# Side-chain replacements in a minibinder against a CENP-V/GFA protein

The target was a bacterial CENP-V/GFA domain-containing protein.

Target sequence: MLAATCHCKAVHIEVDAPPAAFNACQCSICRRYGALWAYYRPDEVRIAGETEFYCWGDRTLEFHRCRQCGCVTHWAPTDRTETRMAVNGRLFDPADVATVPVRGSPGPA

Starting binder sequence: ESVKKMIDRYVKKLAKFAEKNKGKYEKISKEAWKFMRKLRKEAKKRGLKKKEIRKEMRKLREEIYEELGDDSLYGMLAHHTNQ

Predicted complex (target, then binder):
């Protein structure tokens, strides 16, 4: 079990285990956020605290952020049948994820 | 060639590529994403609407997972195909 928080600590995230790797996604939204995505099944993640989200286009993903400090916390699909979500790995204490490799991935411009 | 057959062909090509590049996640993910883009492009060319394209993209993503079993790859592909 591993825990993360936003900067102001209003949002708290627990995951069952550290991820095998972080994805440094370079798509348009993700490069602007600077996010490091760790992918999980929803039942592997517990999130407490108030977030708001950005959702656009076909409205298939919600990009969540802390309501107080604005840290990007996670993304979640709007479709309940989707089996994956992502936690922003930048919210973990760096010491807790020091051995987790960061991998790049291509993405839309 | 039907979209179903296209998906089957892409999964087979990716599986061969992944075996040849075992352990090289960035290469495999780049190749997988290339096939996802090809499928999207062909589906659009054939006049499929956005909902239908998303359905086909999900099918490809799911079949890649069935073949390779890589959770990070699946999540990365879901991230791109749901935008």
């Amino acid at each position: 079990m591993l825990a993360a928080t936003c900067h102001c600590k209003a949002v708290h995230i627990e995951v069952d285990a550290p991820p095998a790797a972080f994805n440094a996604c370079q798509c348009s939204i993700c490069r602007r956020y600077g996010a490091l995505w760790a992918y999980y099944r929803p039942d592997e993640v517990r999130i407490a605290g108030e977030t708001e989200f950005y959702c656009w286009g076909d409205r298939t993903l919600e990009f969540h952020r802390c309501r107080q400090c604005g840290c990007v916390t996670h993304w979640a699909p709007t479709d309940r049948t989707e089996t994956r979500m992502a936690v922003n790995g930048r919210l973990f204490d760096p010491a807790d994820v020091a051995t987790v490799p960061v991998r790049g991935s291509p993405g839309p411009a | 060639e039907s979209v179903k057959k296209m998906i089957d062909r892409y999964v087979k090509k990716l599986a061969k590529f992944a075996e040849k590049n075992k352990g090289k996640y960035e290469k495999i993910s780049k190749e997988a994403w290339k096939f996802m883009r090809k499928l999207r492009k062909e589906a659009k060319k054939r006049g499929l609407k956005k909902k239908e394209i998303r359905k086909e993209m999900r099918k490809l993503r799911e079949e890649i997972y069935e073949e390779l079993g890589d959770d990070s790859l699946y999540g990365m592909l879901a991230h791109h195909t749901n935008q």

Every structure and binding effect described here was computed, and none was measured.

## Helix 4 and the surrounding salt bridges

For the design with D to E at position 71 and N to K at position 82 of the binder, predicted affinity declined. The longer E71 kept the salt bridge to target R84. Binder N82 had hydrogen-bonded through its backbone to target T60 and rested against target T60 and L61, whereas K82 only grazed target D58 and A109. Binder K50 also lost its salt bridge to target D58. The starting sequence remained the parent, the best design so far and the basis for the next.

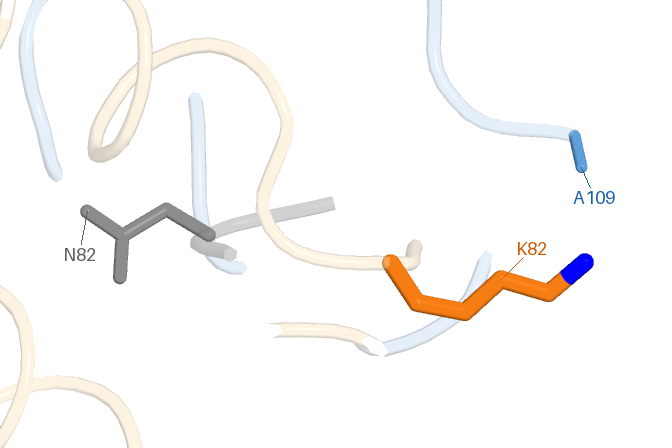
N to K at position 82 near target A109, with the old binder laid onto the new pose (old side chain gray, new one orange, target residues blue). Dashes in these pictures mark polar contacts in a single prediction; the description keeps to bonds found in a majority of the models.

With E to N at position 26, R to L at position 54 and R to V at position 61 installed, the binder was predicted to be far inferior. In the parent, E26 hydrogen-bonded to the backbone of target G104, while R54 and R61 paired with target D58 and E82. The design could not be placed reliably on the target. Losing the arginines opposite those acidic loop residues was a plausible cause, though no replacement was tested alone.

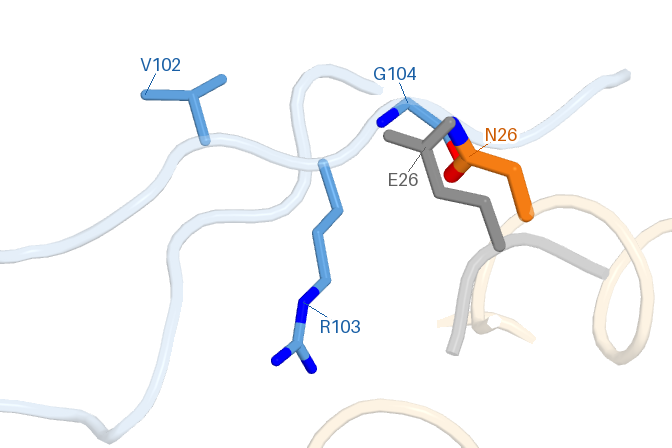
E to N at position 26, beside target V102, R103 and G104.

K to Y at position 50, with N to K at position 82, appeared to impair modelled binding. Binder Y50 lay against target D58 but had no charge to preserve the salt bridge, and K82 again gave up the contacts with target T60 and L61. Both replacements probably loosened the hold on this stretch of the target.

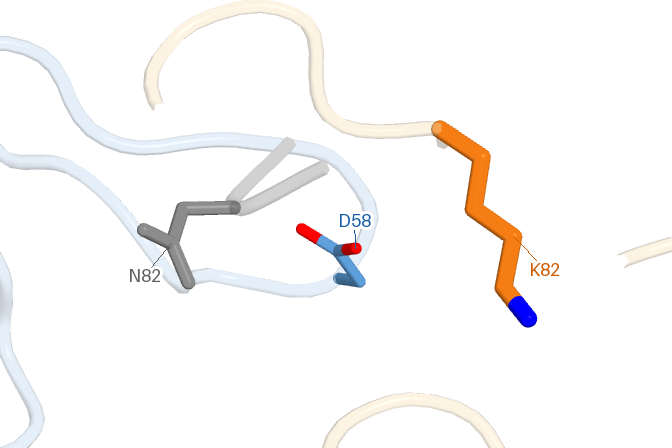
N to K at position 82 near target D58, with the old binder laid onto the new pose.

## The target's aromatic surface

Relative to the parent, S to T at position 29 with G to V at position 75 seemed to strongly disfavor the predicted complex. Binder S29 had no lasting target contact, while G75, in helix 4, just brushed target Y39 and W75. No dependable arrangement emerged for the design. Glycine may have let the helix approach those rings more closely than a branched valine could.

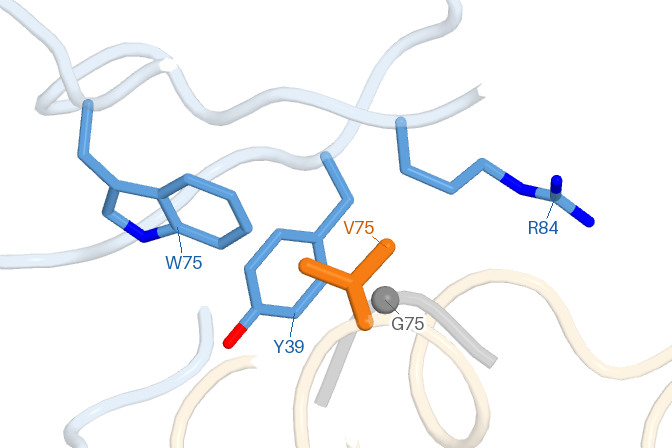
G to V at position 75, facing target Y39, W75 and R84.

Consider W to T at position 33 with G to W at position 75. The pair badly hurt predicted binding and left the binder's placement uncertain. Binder W33 had lain against target P106 and P108, a ring-on-ring contact that threonine could hardly reproduce. Crowding at position 75 would fit both the valine and the tryptophan results, although each came with another replacement.

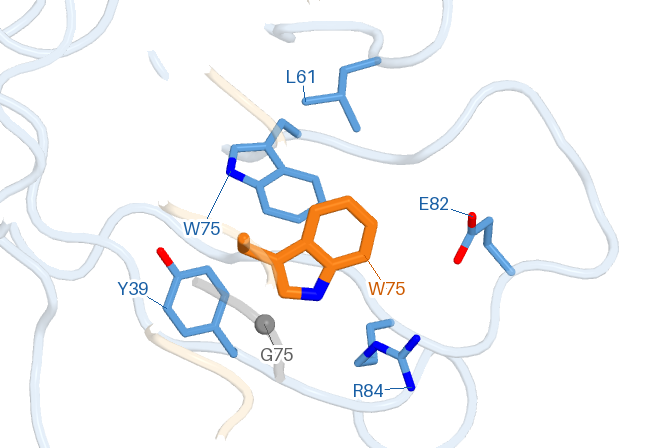
G to W at position 75, among target Y39, L61, W75, E82 and R84.

## The target's proline-rich tail and its neighbors

Predicted binding with E to M at position 26 and D to V at position 71 worsened. Binder M26 lay along target G104, S105 and P106 but lost the hydrogen bond to the backbone there. V71 touched target Y39 in place of the salt bridge to target R84, and binder M76 lost its own contact with that tyrosine. The new nonpolar contacts apparently did not repay the polar ones surrendered.

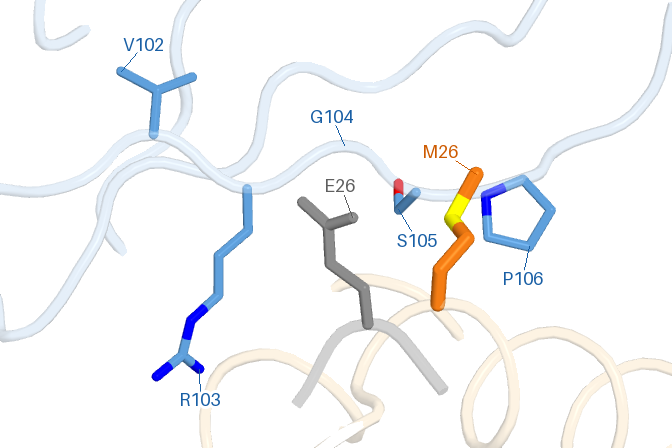
E to M at position 26, alongside target V102 through P106.

For the design with K to R at position 50 and H to V at position 80, computed affinity declined. Binder R50 preserved the salt bridge to target D58, so suspicion fell on position 80: histidine had reached target C25 and P108, while the shorter valine held no steady contact. Elsewhere, binder Y25 gained a hydrogen bond to target N23, but binder M76 slipped off target Y39.

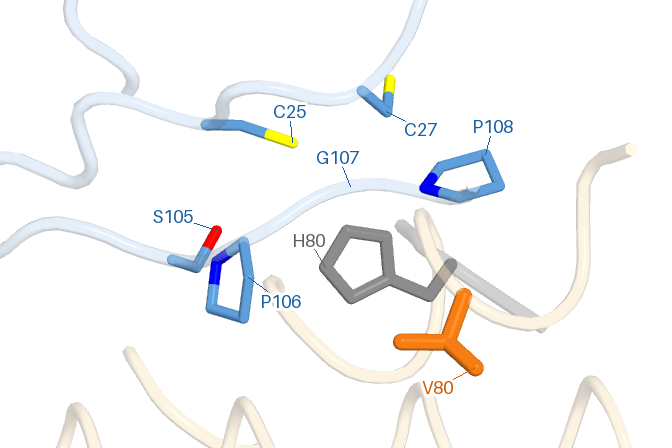
H to V at position 80, near target C25, C27 and S105 through P108.

With K to E at position 50, Y to T at position 74 and H to R at position 80 installed, the binder was predicted to be inferior. E50 put a negative charge beside target D58, likely turning attraction into repulsion. T74 still touched target R84, as the tyrosine had, but R80 left target C25 and P108 and only skimmed target S105 and P106. The parent was still the starting sequence.

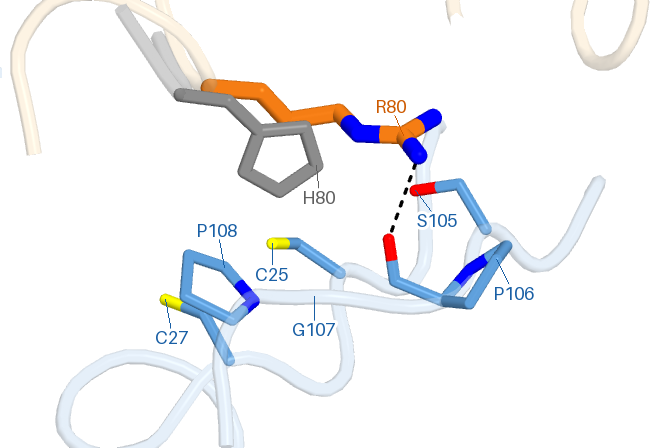
H to R at position 80, near target C25, C27 and S105 through P108.

L to F at position 60, D to E at position 71 and S to Y at position 72 together appeared to improve modelled binding. Binder S72 had scarcely reached target Y39. Y72 settled against target A21, N23 and R103, and hydrogen-bonded to target N23 and the backbone of target G104, a partly polar site suited to a ring with a hydroxyl. E71 now paired with target R41 as well as R84, while position 60 made no steady target contact before or after.

Because E71 had also appeared in a less favorable design, tyrosine was an attractive explanation, but its effect was not isolated. All three replacements passed into the new parent.

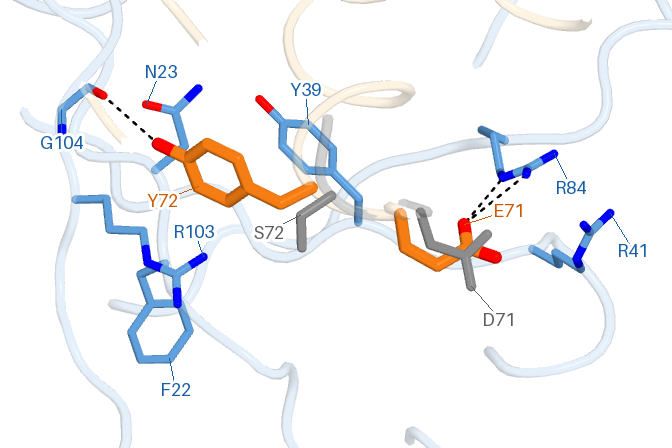
S to Y at position 72 and D to E at position 71, with target residues including N23, R41, R84, R103 and G104.

Relative to this parent, S to Q at position 29 with Y to Q at position 65 seemed to strongly disfavor the predicted complex. Binder S29 had only grazed target P106, and Y65 had been similarly marginal to target R41 and R84. Such light contacts did not explain so large a loss, and the design gave no trustworthy bound structure to inspect.

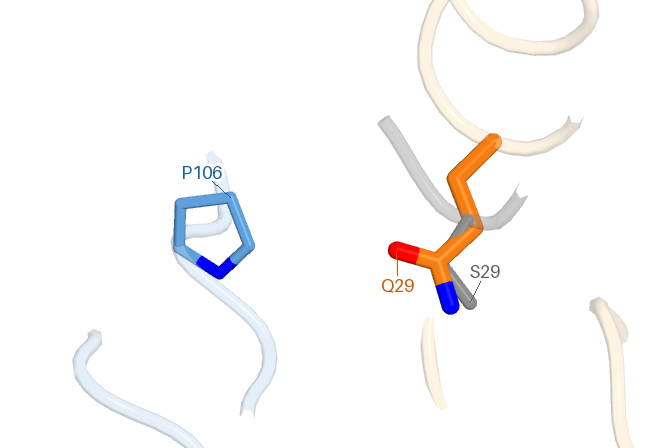
S to Q at position 29, next to target P106.

Consider E to D at position 26 with K to R at position 30. The pair helped predicted binding, and the design became the parent. Both replacements, in helix 2, conserved charge: D26 kept the hydrogen bond to the backbone of target G104, and R30 leaned on target P106 as lysine had. Binder H80 lost a hydrogen bond to the backbone of that proline, so the contacts offered no clear reason for the gain.

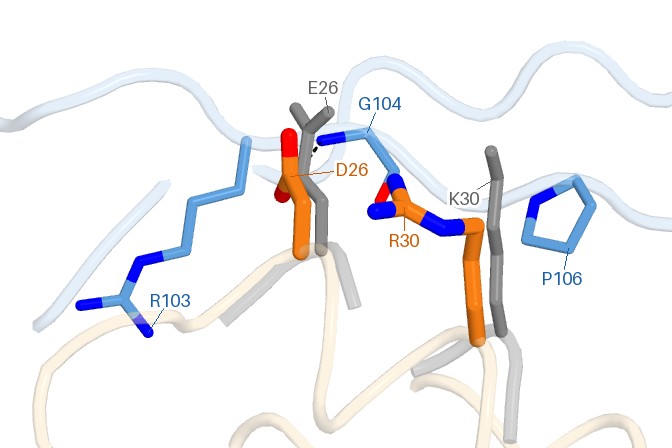
E to D at position 26 and K to R at position 30, beside target R103, G104 and P106.

## Helix 4 against the target's strands

Predicted binding with W to D at position 33 and A to L at position 78 improved. Binder A78 had been almost out of reach of target L61 and W75, whereas the larger leucine packed against target W75 and R84. Binder M76 also regained target Y39. D33 gave up the tryptophan's contacts with target P106, G107 and P108, so better filling beside helix 4 may have outweighed a loss along the tail. Both replacements were carried into the parent.

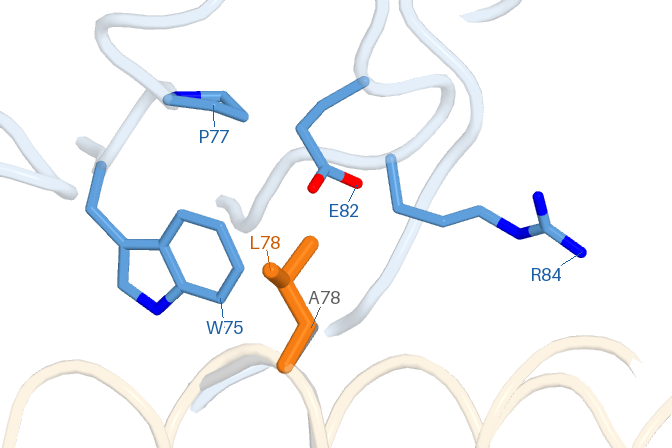
A to L at position 78, among target W75, P77, E82 and R84.

For the design with E to V at position 71 and H to I at position 79, predicted affinity declined sharply, and no reliable complex was obtained. In the parent, H79 nestled among target C25, C30, W37, Y39 and W75, hydrogen-bonding to the last two. Isoleucine could supply neither the flat ring nor those bonds, and valine could not replace the salt bridges from E71 to target R41 and R84. Either loss could have been serious.

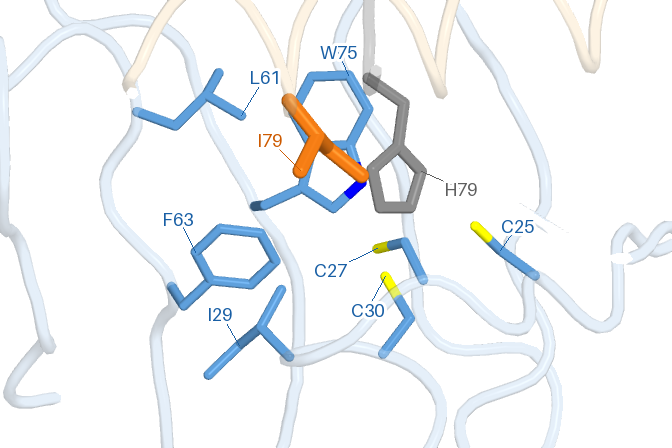
H to I at position 79, with target residues including C25, C30, F63 and W75.

With M to D at position 76, L to K at position 78 and T to G at position 81 installed, the binder was predicted to be far inferior. Its position on the target became uncertain. M76 and L78 had covered target Y39 and W75 respectively, where burying charges was probably costly, and K78 may also have been repelled by target R84. T81 had hardly touched target T60, but glycine could have destabilized the helix.

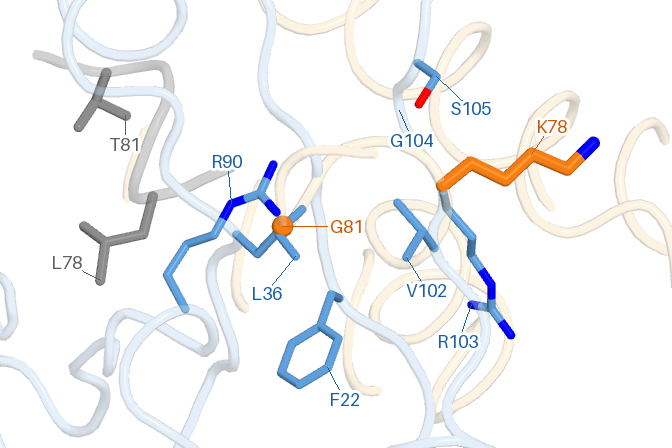
L to K at position 78 and T to G at position 81, with the variant laid onto the earlier design's pose and target F22, L36, R90 and V102 through S105 drawn.

## The surface around target N23 and R84

Y to A at position 72, with Y to F at position 74, appeared to impair modelled binding severely. Binder F74 still rested on target R84. A72, however, lost the tyrosine's contacts with target A21, N23 and R103, including the hydrogen bond, and binder E71 lost its pairing with target R41. This pointed to position 72 as the likelier source of the damage.

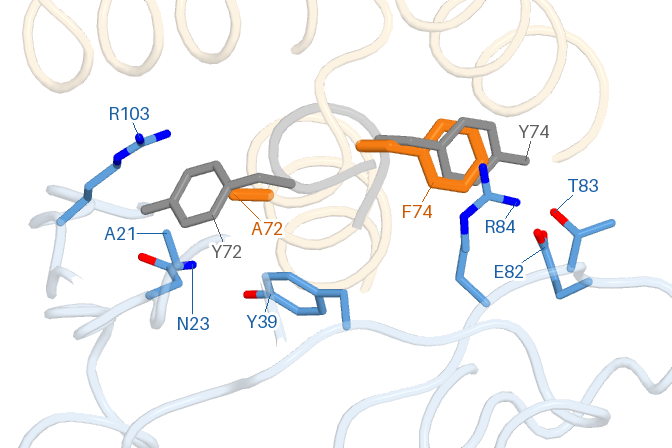
Y to A at position 72 and Y to F at position 74, with target residues including A21, N23, Y39, R84 and R103.

Relative to the parent, D to N at position 26, Y to L at position 74 and T to V at position 81 seemed to strongly disfavor the predicted complex. Locally, little was lost: N26 kept the hydrogen bond to target G104, L74 stayed against target R84, and V81 made firmer contact with target T60. The neighboring binder N82, however, lost contact with target W56 and its hydrogen bonds to the backbone of target T60 and L61. The cost may therefore have been indirect.

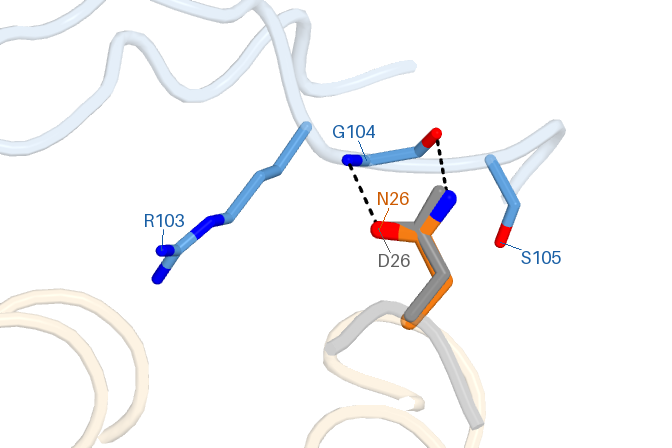
D to N at position 26, beside target R103, G104 and S105.

Consider Y to I at position 72 with M to D at position 76. The pair greatly hurt predicted binding. Binder I72 still touched target A21, N23 and R103 but lacked the tyrosine's hydrogen bond. D76 hydrogen-bonded to target N23 and Y39, where methionine had simply rested on the latter, yet binder H79 lost its hold on target Y39 and binder E71 parted from target R41. The new bonds probably could not offset those losses and the cost of stripping water from a carboxylate.

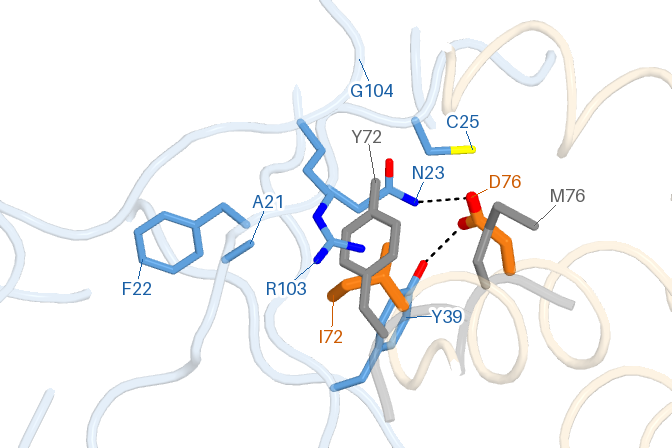
Y to I at position 72 and M to D at position 76, with target residues including A21, N23, Y39 and R103.

## The whole interface

The best design was the parent that arose from W to D at position 33 and A to L at position 78. It also carried D26, R30, F60, E71 and Y72, and was predicted to bind far better than the starting binder.

Final binder sequence: ESVKKMIDRYVKKLAKFAEKNKGKYDKISREADKFMRKLRKEAKKRGLKKKEIRKEMRKFREEIYEELGDEYLYGMLLHHTNQ

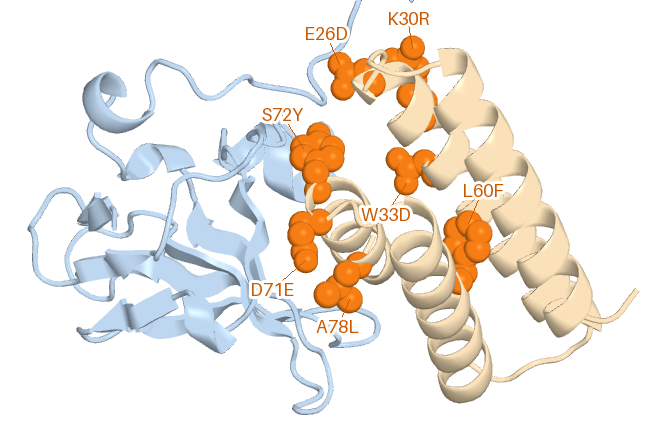
The whole final complex, with the target pale blue, the binder pale orange and the side chains that differ from the start as orange spheres.

The predictions favored an interface carried by binder helix 4, although the replacements came in groups and each preference remained an inference. They favored tyrosine at position 72 to pack and hydrogen-bond at target N23, glycine at 75, nonpolar side chains at 76 and 78 over target Y39 and W75, and histidine at 79 among the target's aromatic and cysteine residues. Histidine at 80 suited target C25, and asparagine at 82 suited the backbone of target T60 and L61.

Around that core, the predictions favored complementary charges: an acid at binder position 71 for target R41 and R84, and basic residues at 50 and 61 for target D58 and E82. They also favored keeping R54 near target D58 and T60, and an acidic hydrogen-bond acceptor at 26 for target G104. They disfavored designs that added bulk at 75, put charges at 76 or 78, set an acid opposite target D58, or traded the polar anchors for purely nonpolar contact.